Designing a minibinder against a bacterial HNH nuclease domain-containing protein

The target was a bacterial protein containing an HNH nuclease domain, and the sequence used may represent just one domain of it.

Target sequence: MQLILCSQCGLQIHRSPYQIARSSIFFCSNKCHTLYKYGPETIKKRFLSKIEKQSDGCWLWKGVKNRKGYGQFGIDSKMLSCHRVSWKLYRGELPAGVHVLHKCDVRNCVNPDHLFLGTNKDNVIDSVHKGRRSQGIQHFRAKLNPDKVRTIRKMFRSDKFLKIKIARHFEVAVGTIKAVLDGITWKHVE

Starting binder, 65 residues: MSQEEELKELIQRFFAQLLRRARSVEERNAINDLFEATWQFGVEEGDPETQRRLIRAFRRYFAAQ

The site combined a helical face, carrying the target's K37, Y38, R46 and K50, with strands and loops running from V64 to R67 and from Q72 to M79. The binder met it mainly through its second helix. Every structure and outcome here reflects a prediction model's view of the interface, and none was measured in a laboratory. Each step was compared with the parent sequence, the best design up to that point.

We began with E36Q and Q40I. The binder's E36 formed salt bridges with the target's R46 and K50, hydrogen-bonded to the G74 backbone and lay against V64 and M79, while Q40 also rested on V64. The variant was predicted to bind far less tightly than the parent sequence, and was dropped. No reliable pose emerged. Losing the charge that paired with two basic residues was a plausible cause, though Q40I may have contributed.

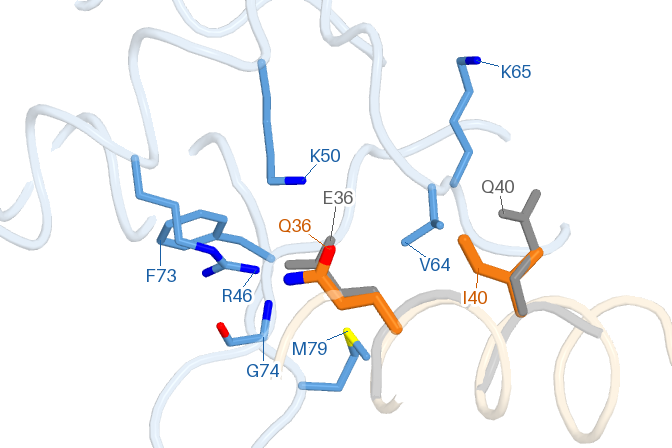
E36Q and Q40I near the target's R46, K50, V64 and G74, with old side chains in gray, new ones in orange and target residues in blue. In every panel, a dashed line is a polar contact in that particular model; the text follows the consensus of the predictions, so the two can differ.

The next step was N32E, at an asparagine lying against the target's R46. The computed verdict was stabilizing for binding, and this became the parent sequence. Glutamate kept the R46 contact, reached the target's I75 and hydrogen-bonded to the D76 backbone, while the binder's Q40 gained a hydrogen bond to the K65 backbone. The longer side chain probably bridged the target's helix and loop better, with a charge suited to the basic surroundings.

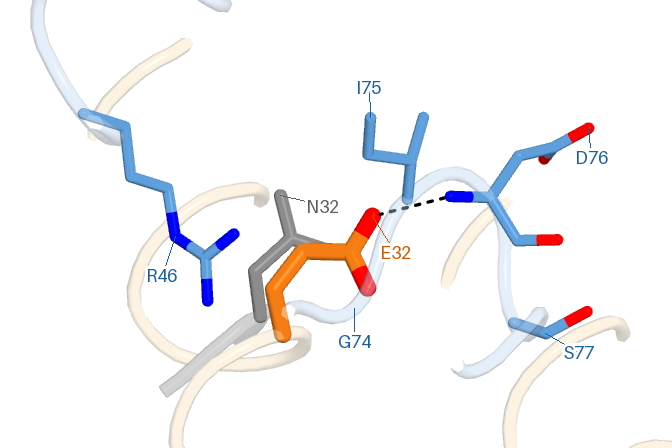
N32E beside the target's R46, I75 and D76.

Then came R28V and E32A. The binder's R28 lay against the target's K37 and Y38, and E32 held the contacts just described. With these mutations, predicted binding came out far weaker, so the parent sequence stayed. The model could not place the variant with confidence. Both side chains had become shorter and uncharged, which may have left this stretch without enough reach, but their effects could not be separated.

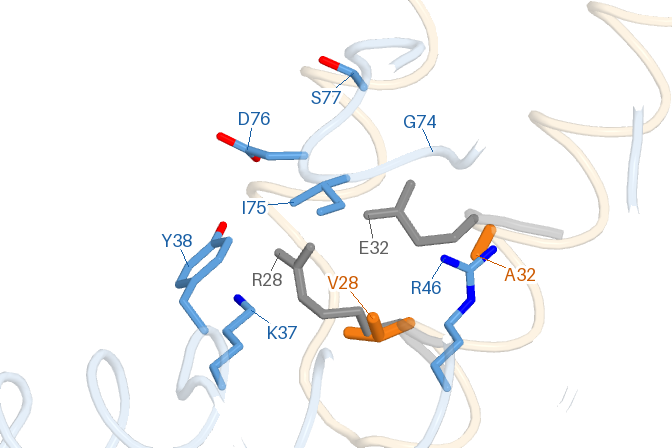
R28V and E32A near the target's K37, Y38, R46 and D76.

F35Y and E36D were tried together. The binder's F35 sat against the target's G74, S77, K78 and M79, next to E36 and its salt bridges. The complex was predicted to be much less tight, and the pair was discarded. Tyrosine kept the ring's contacts and added hydrogen bonds to the S77 and M79 backbone. Aspartate still paired with R46 but lost K50 and M79. Its shorter reach may have outweighed the new bonds, although the tyrosine could also have been costly.

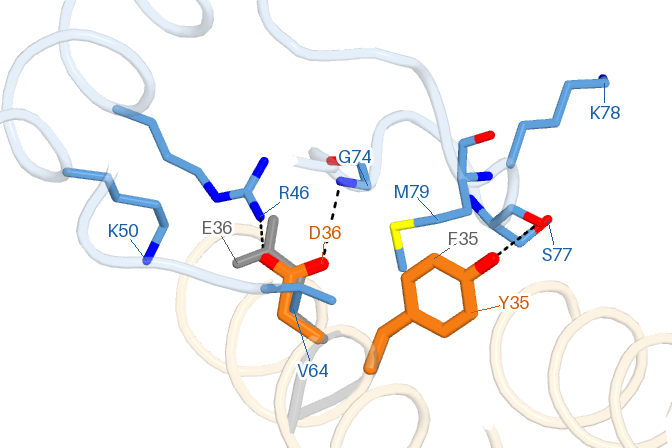
F35Y and E36D with the target's R46, K50, G74, S77 and M79.

L19Y changed a leucine in the first helix that nestled against the target's D76 and S77. The model judged it strongly destabilizing for binding, and leucine stayed. Tyrosine touched the target's K37 and D76 but no longer S77, and the binder's D33 lost its salt bridge to R46. The larger ring may have shifted how the binder sat.

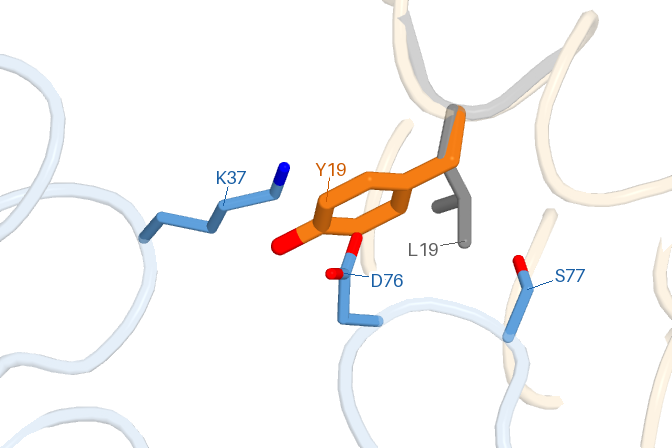
L19Y near the target's K37, D76 and S77.

The following step paired L19K, at that same leucine, with R20L, at an arginine that only brushed the target's K37. Predicted binding came out far weaker than for the parent sequence, which was kept. Lysine merely grazed D76 and S77, and the new leucine found no lasting contact. As with tyrosine, the snug fit of L19 seemed hard to replace, though R20L might have shared the blame.

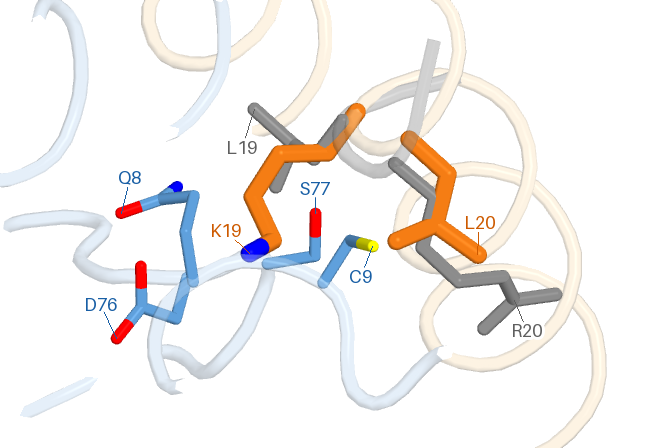
L19K and R20L with the target's Q8, C9, D76 and S77.

Next were Q12T and F35I. The binder's Q12 skimmed the target's S77, K78 and M79, the same patch that F35 pressed against. This variant was expected to bind far less tightly and was set aside. It had no dependable pose. A branched isoleucine might cover that patch poorly compared with a flat ring, but this step did not isolate it.

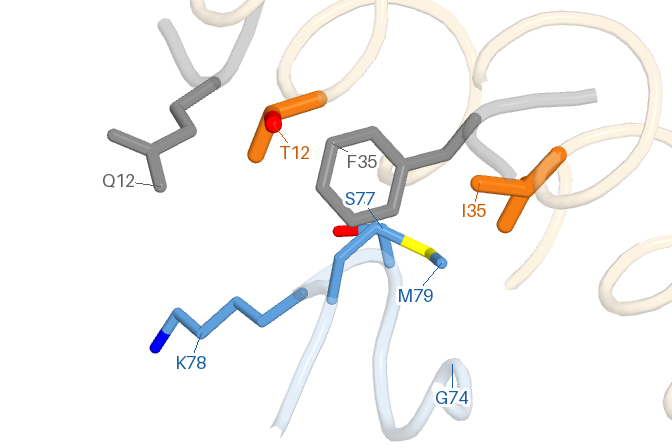
Q12T and F35I near the target's G74, S77, K78 and M79.

E9R and R56E reversed charges in the binder's first and third helices, where neither residue had a steady partner on the target. The prediction was stabilizing for binding, and both mutations entered the parent sequence. The new side chains also stayed clear of the target, although the binder's E36 now touched F73 and its E44 touched Q72. The contacts offered no direct explanation for the gain.

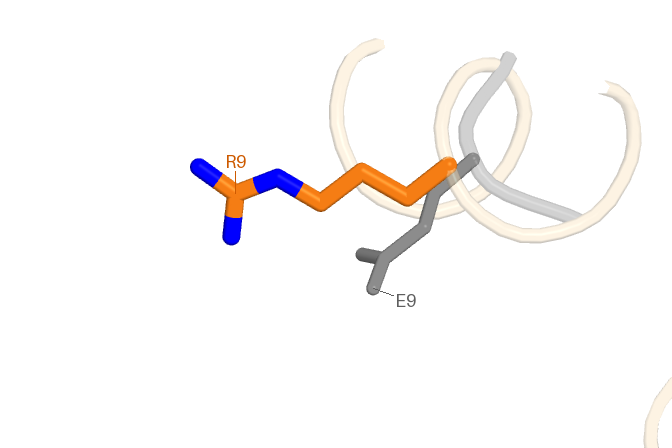
E9R, with no target residue close enough to be drawn.

E32W replaced the glutamate that touched the target's R46 and I75 and bonded to the D76 backbone. With tryptophan, computed binding came out much weaker, so glutamate remained. The ring lay against R46, G74 and I75, but the D76 hydrogen bond disappeared. The binder's L19, R28 and N29 also lost contacts with D76, K37 and R46, respectively. Its bulk probably disturbed the neighboring fit.

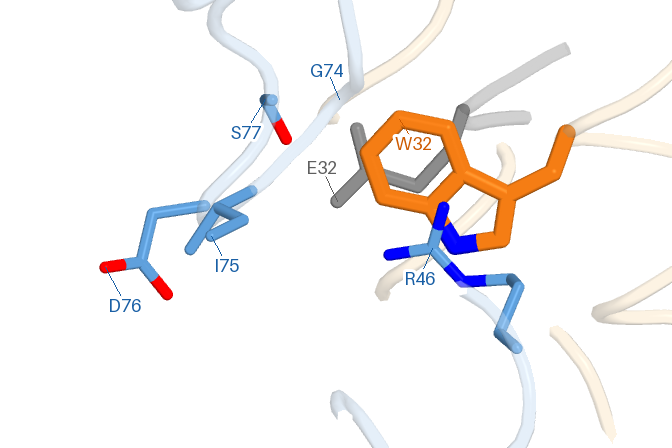
E32W beside the target's R46, G74, I75 and D76.

S24G and A37R changed a loop serine and a second-helix alanine of the binder, neither in regular contact with the target. The complex was predicted to be tighter, and both were carried forward. Glycine came lightly against the target's I25, H33, Y36 and K37, arginine brushed V64, and the binder's E32 gained a hydrogen bond to Y38. A more flexible loop may have settled closer, but neither mutation could be credited alone.

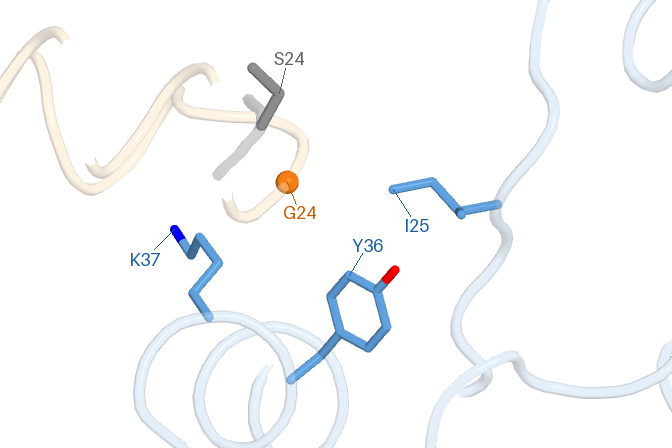
S24G near the target's I25, Y36 and K37.

R28A shortened an arginine that by now lay against the target's K37 and Y38 and hydrogen-bonded to T42 and the K37 backbone. The computed verdict was neutral for binding, and the parent sequence was unchanged. Alanine kept only the contact with K37, so the arginine's other interactions appeared dispensable. This suggested that the earlier loss with R28V and E32A came from position 32 or from valine in particular, although the background had since changed.

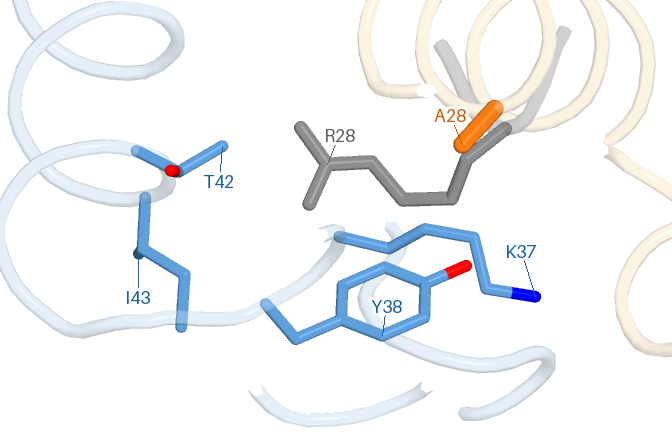
R28A with the target's K37, Y38, T42 and I43.

G24I and N29D followed, at the loop glycine with its light contacts and at an asparagine resting on the target's R46. Predicted binding came out about equal to that of the parent sequence, and neither was kept. Aspartate formed a salt bridge with R46. Isoleucine grazed the target's I25 and Y36, while the backbone of the binder's A22 lost its hydrogen bond to H33. The effects may have canceled or both been small; either way, glycine did not seem indispensable.

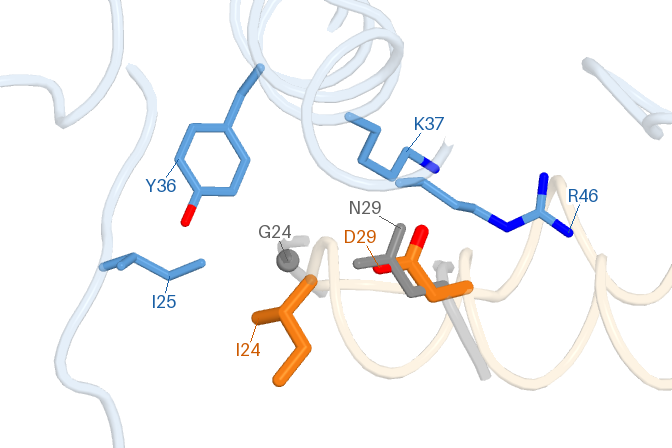
G24I and N29D near the target's I25, Y36, K37 and R46.

F15Y added a hydroxyl to a binder ring that had only slight contact with the target's S77. The variant was predicted to bind about as tightly as the parent sequence and was not adopted. Tyrosine touched S77 just as lightly, so its hydroxyl apparently found nothing useful there.

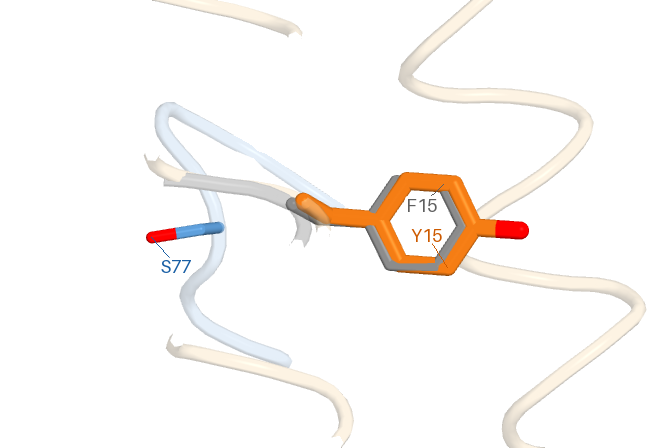
F15Y beside the target's S77.

A22Y enlarged a loop alanine whose backbone hydrogen-bonded to the target's H33 and K37. The model found it roughly neutral for binding, and alanine stayed. The K37 bond survived, while the H33 bond and the contact between the binder's V25 and the target's T42 were lost. These peripheral contacts seemed to count for little.

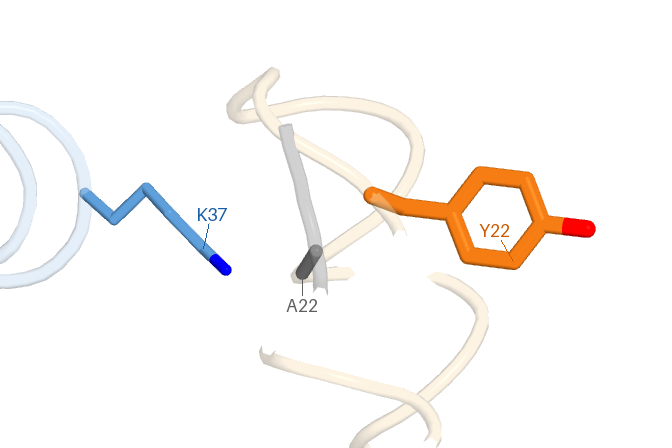
A22Y beside the target's K37.

Q12E put a charge on the glutamine that skimmed the target's S77 and K78. With this mutation, modelled binding came out about the same, leaving the parent sequence in place. Glutamate did form a salt bridge with K78. At the interface's edge, such a pair may gain little over each charge's interaction with water.

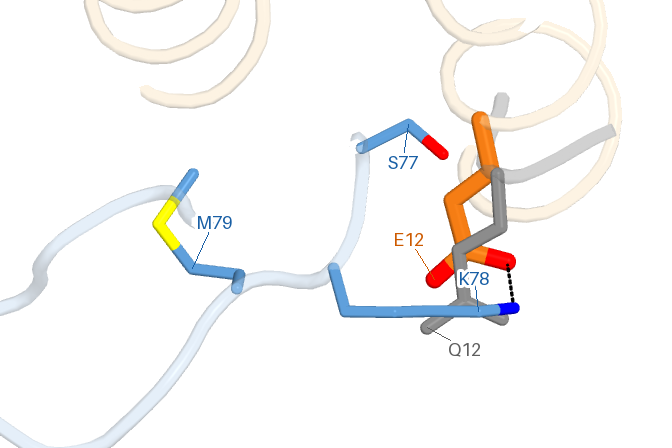
Q12E near the target's S77, K78 and M79.

F35K exchanged the ring lying against the target's G74, S77, K78 and M79 for a lysine. The complex was predicted to be far less tight, and phenylalanine was retained. The model found no convincing pose. Lysine removed a broad nonpolar surface and brought positive charge near the target's K78, and either could explain the loss.

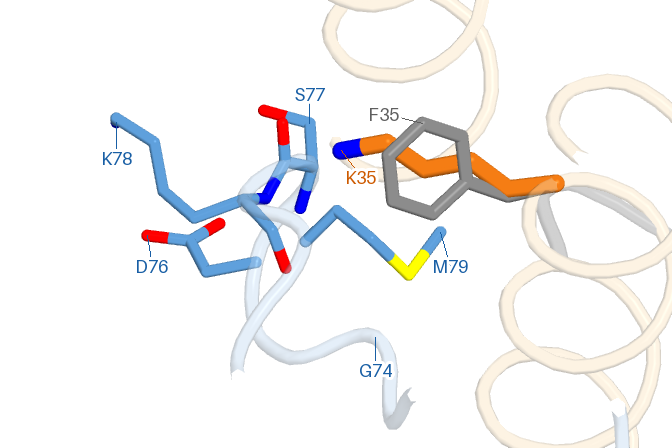
F35K near the target's G74, S77, K78 and M79.

The best design overall carried E9R, S24G, N32E, A37R and R56E. It had a confidently modelled interface and was predicted to bind far better than the starting binder.

Final sequence: MSQEEELKRLIQRFFAQLLRRARGVEERNAIEDLFERTWQFGVEEGDPETQRRLIEAFRRYFAAQ

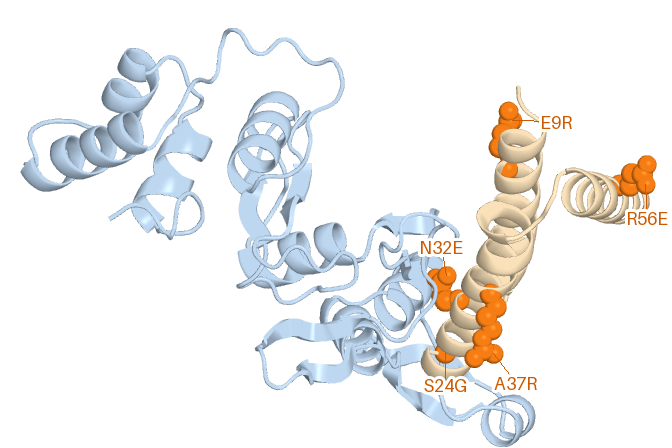
The final complex, with the target in pale blue, the binder in pale orange and side chains differing from the start as orange spheres.

So what did this target want? The predictions favored a second helix offering acidic side chains to the target's basic face. Glutamate at binder position 32 reached Y38, R46, I75 and the D76 backbone. Glutamate at 36 paired with R46 and K50, as did the untested D33, although the case for E36 rested on paired mutations. The target's G74 to M79 stretch favored nonpolar partners of the right shape, phenylalanine at 35 and leucine at 19.

The predictions argued against tryptophan at 32, lysine at 35 and tyrosine at 19 and, less directly, against shortening or neutralizing E32 and E36. Binder positions 12, 15, 22, 24, 28 and 29 tolerated some change, and variants with extra salt bridges at 12 or 29 brought no predicted gain. The R9 and E56 pair and the G24 and R37 pair were each favored for less certain reasons, around a central fit that the predictions favored preserving.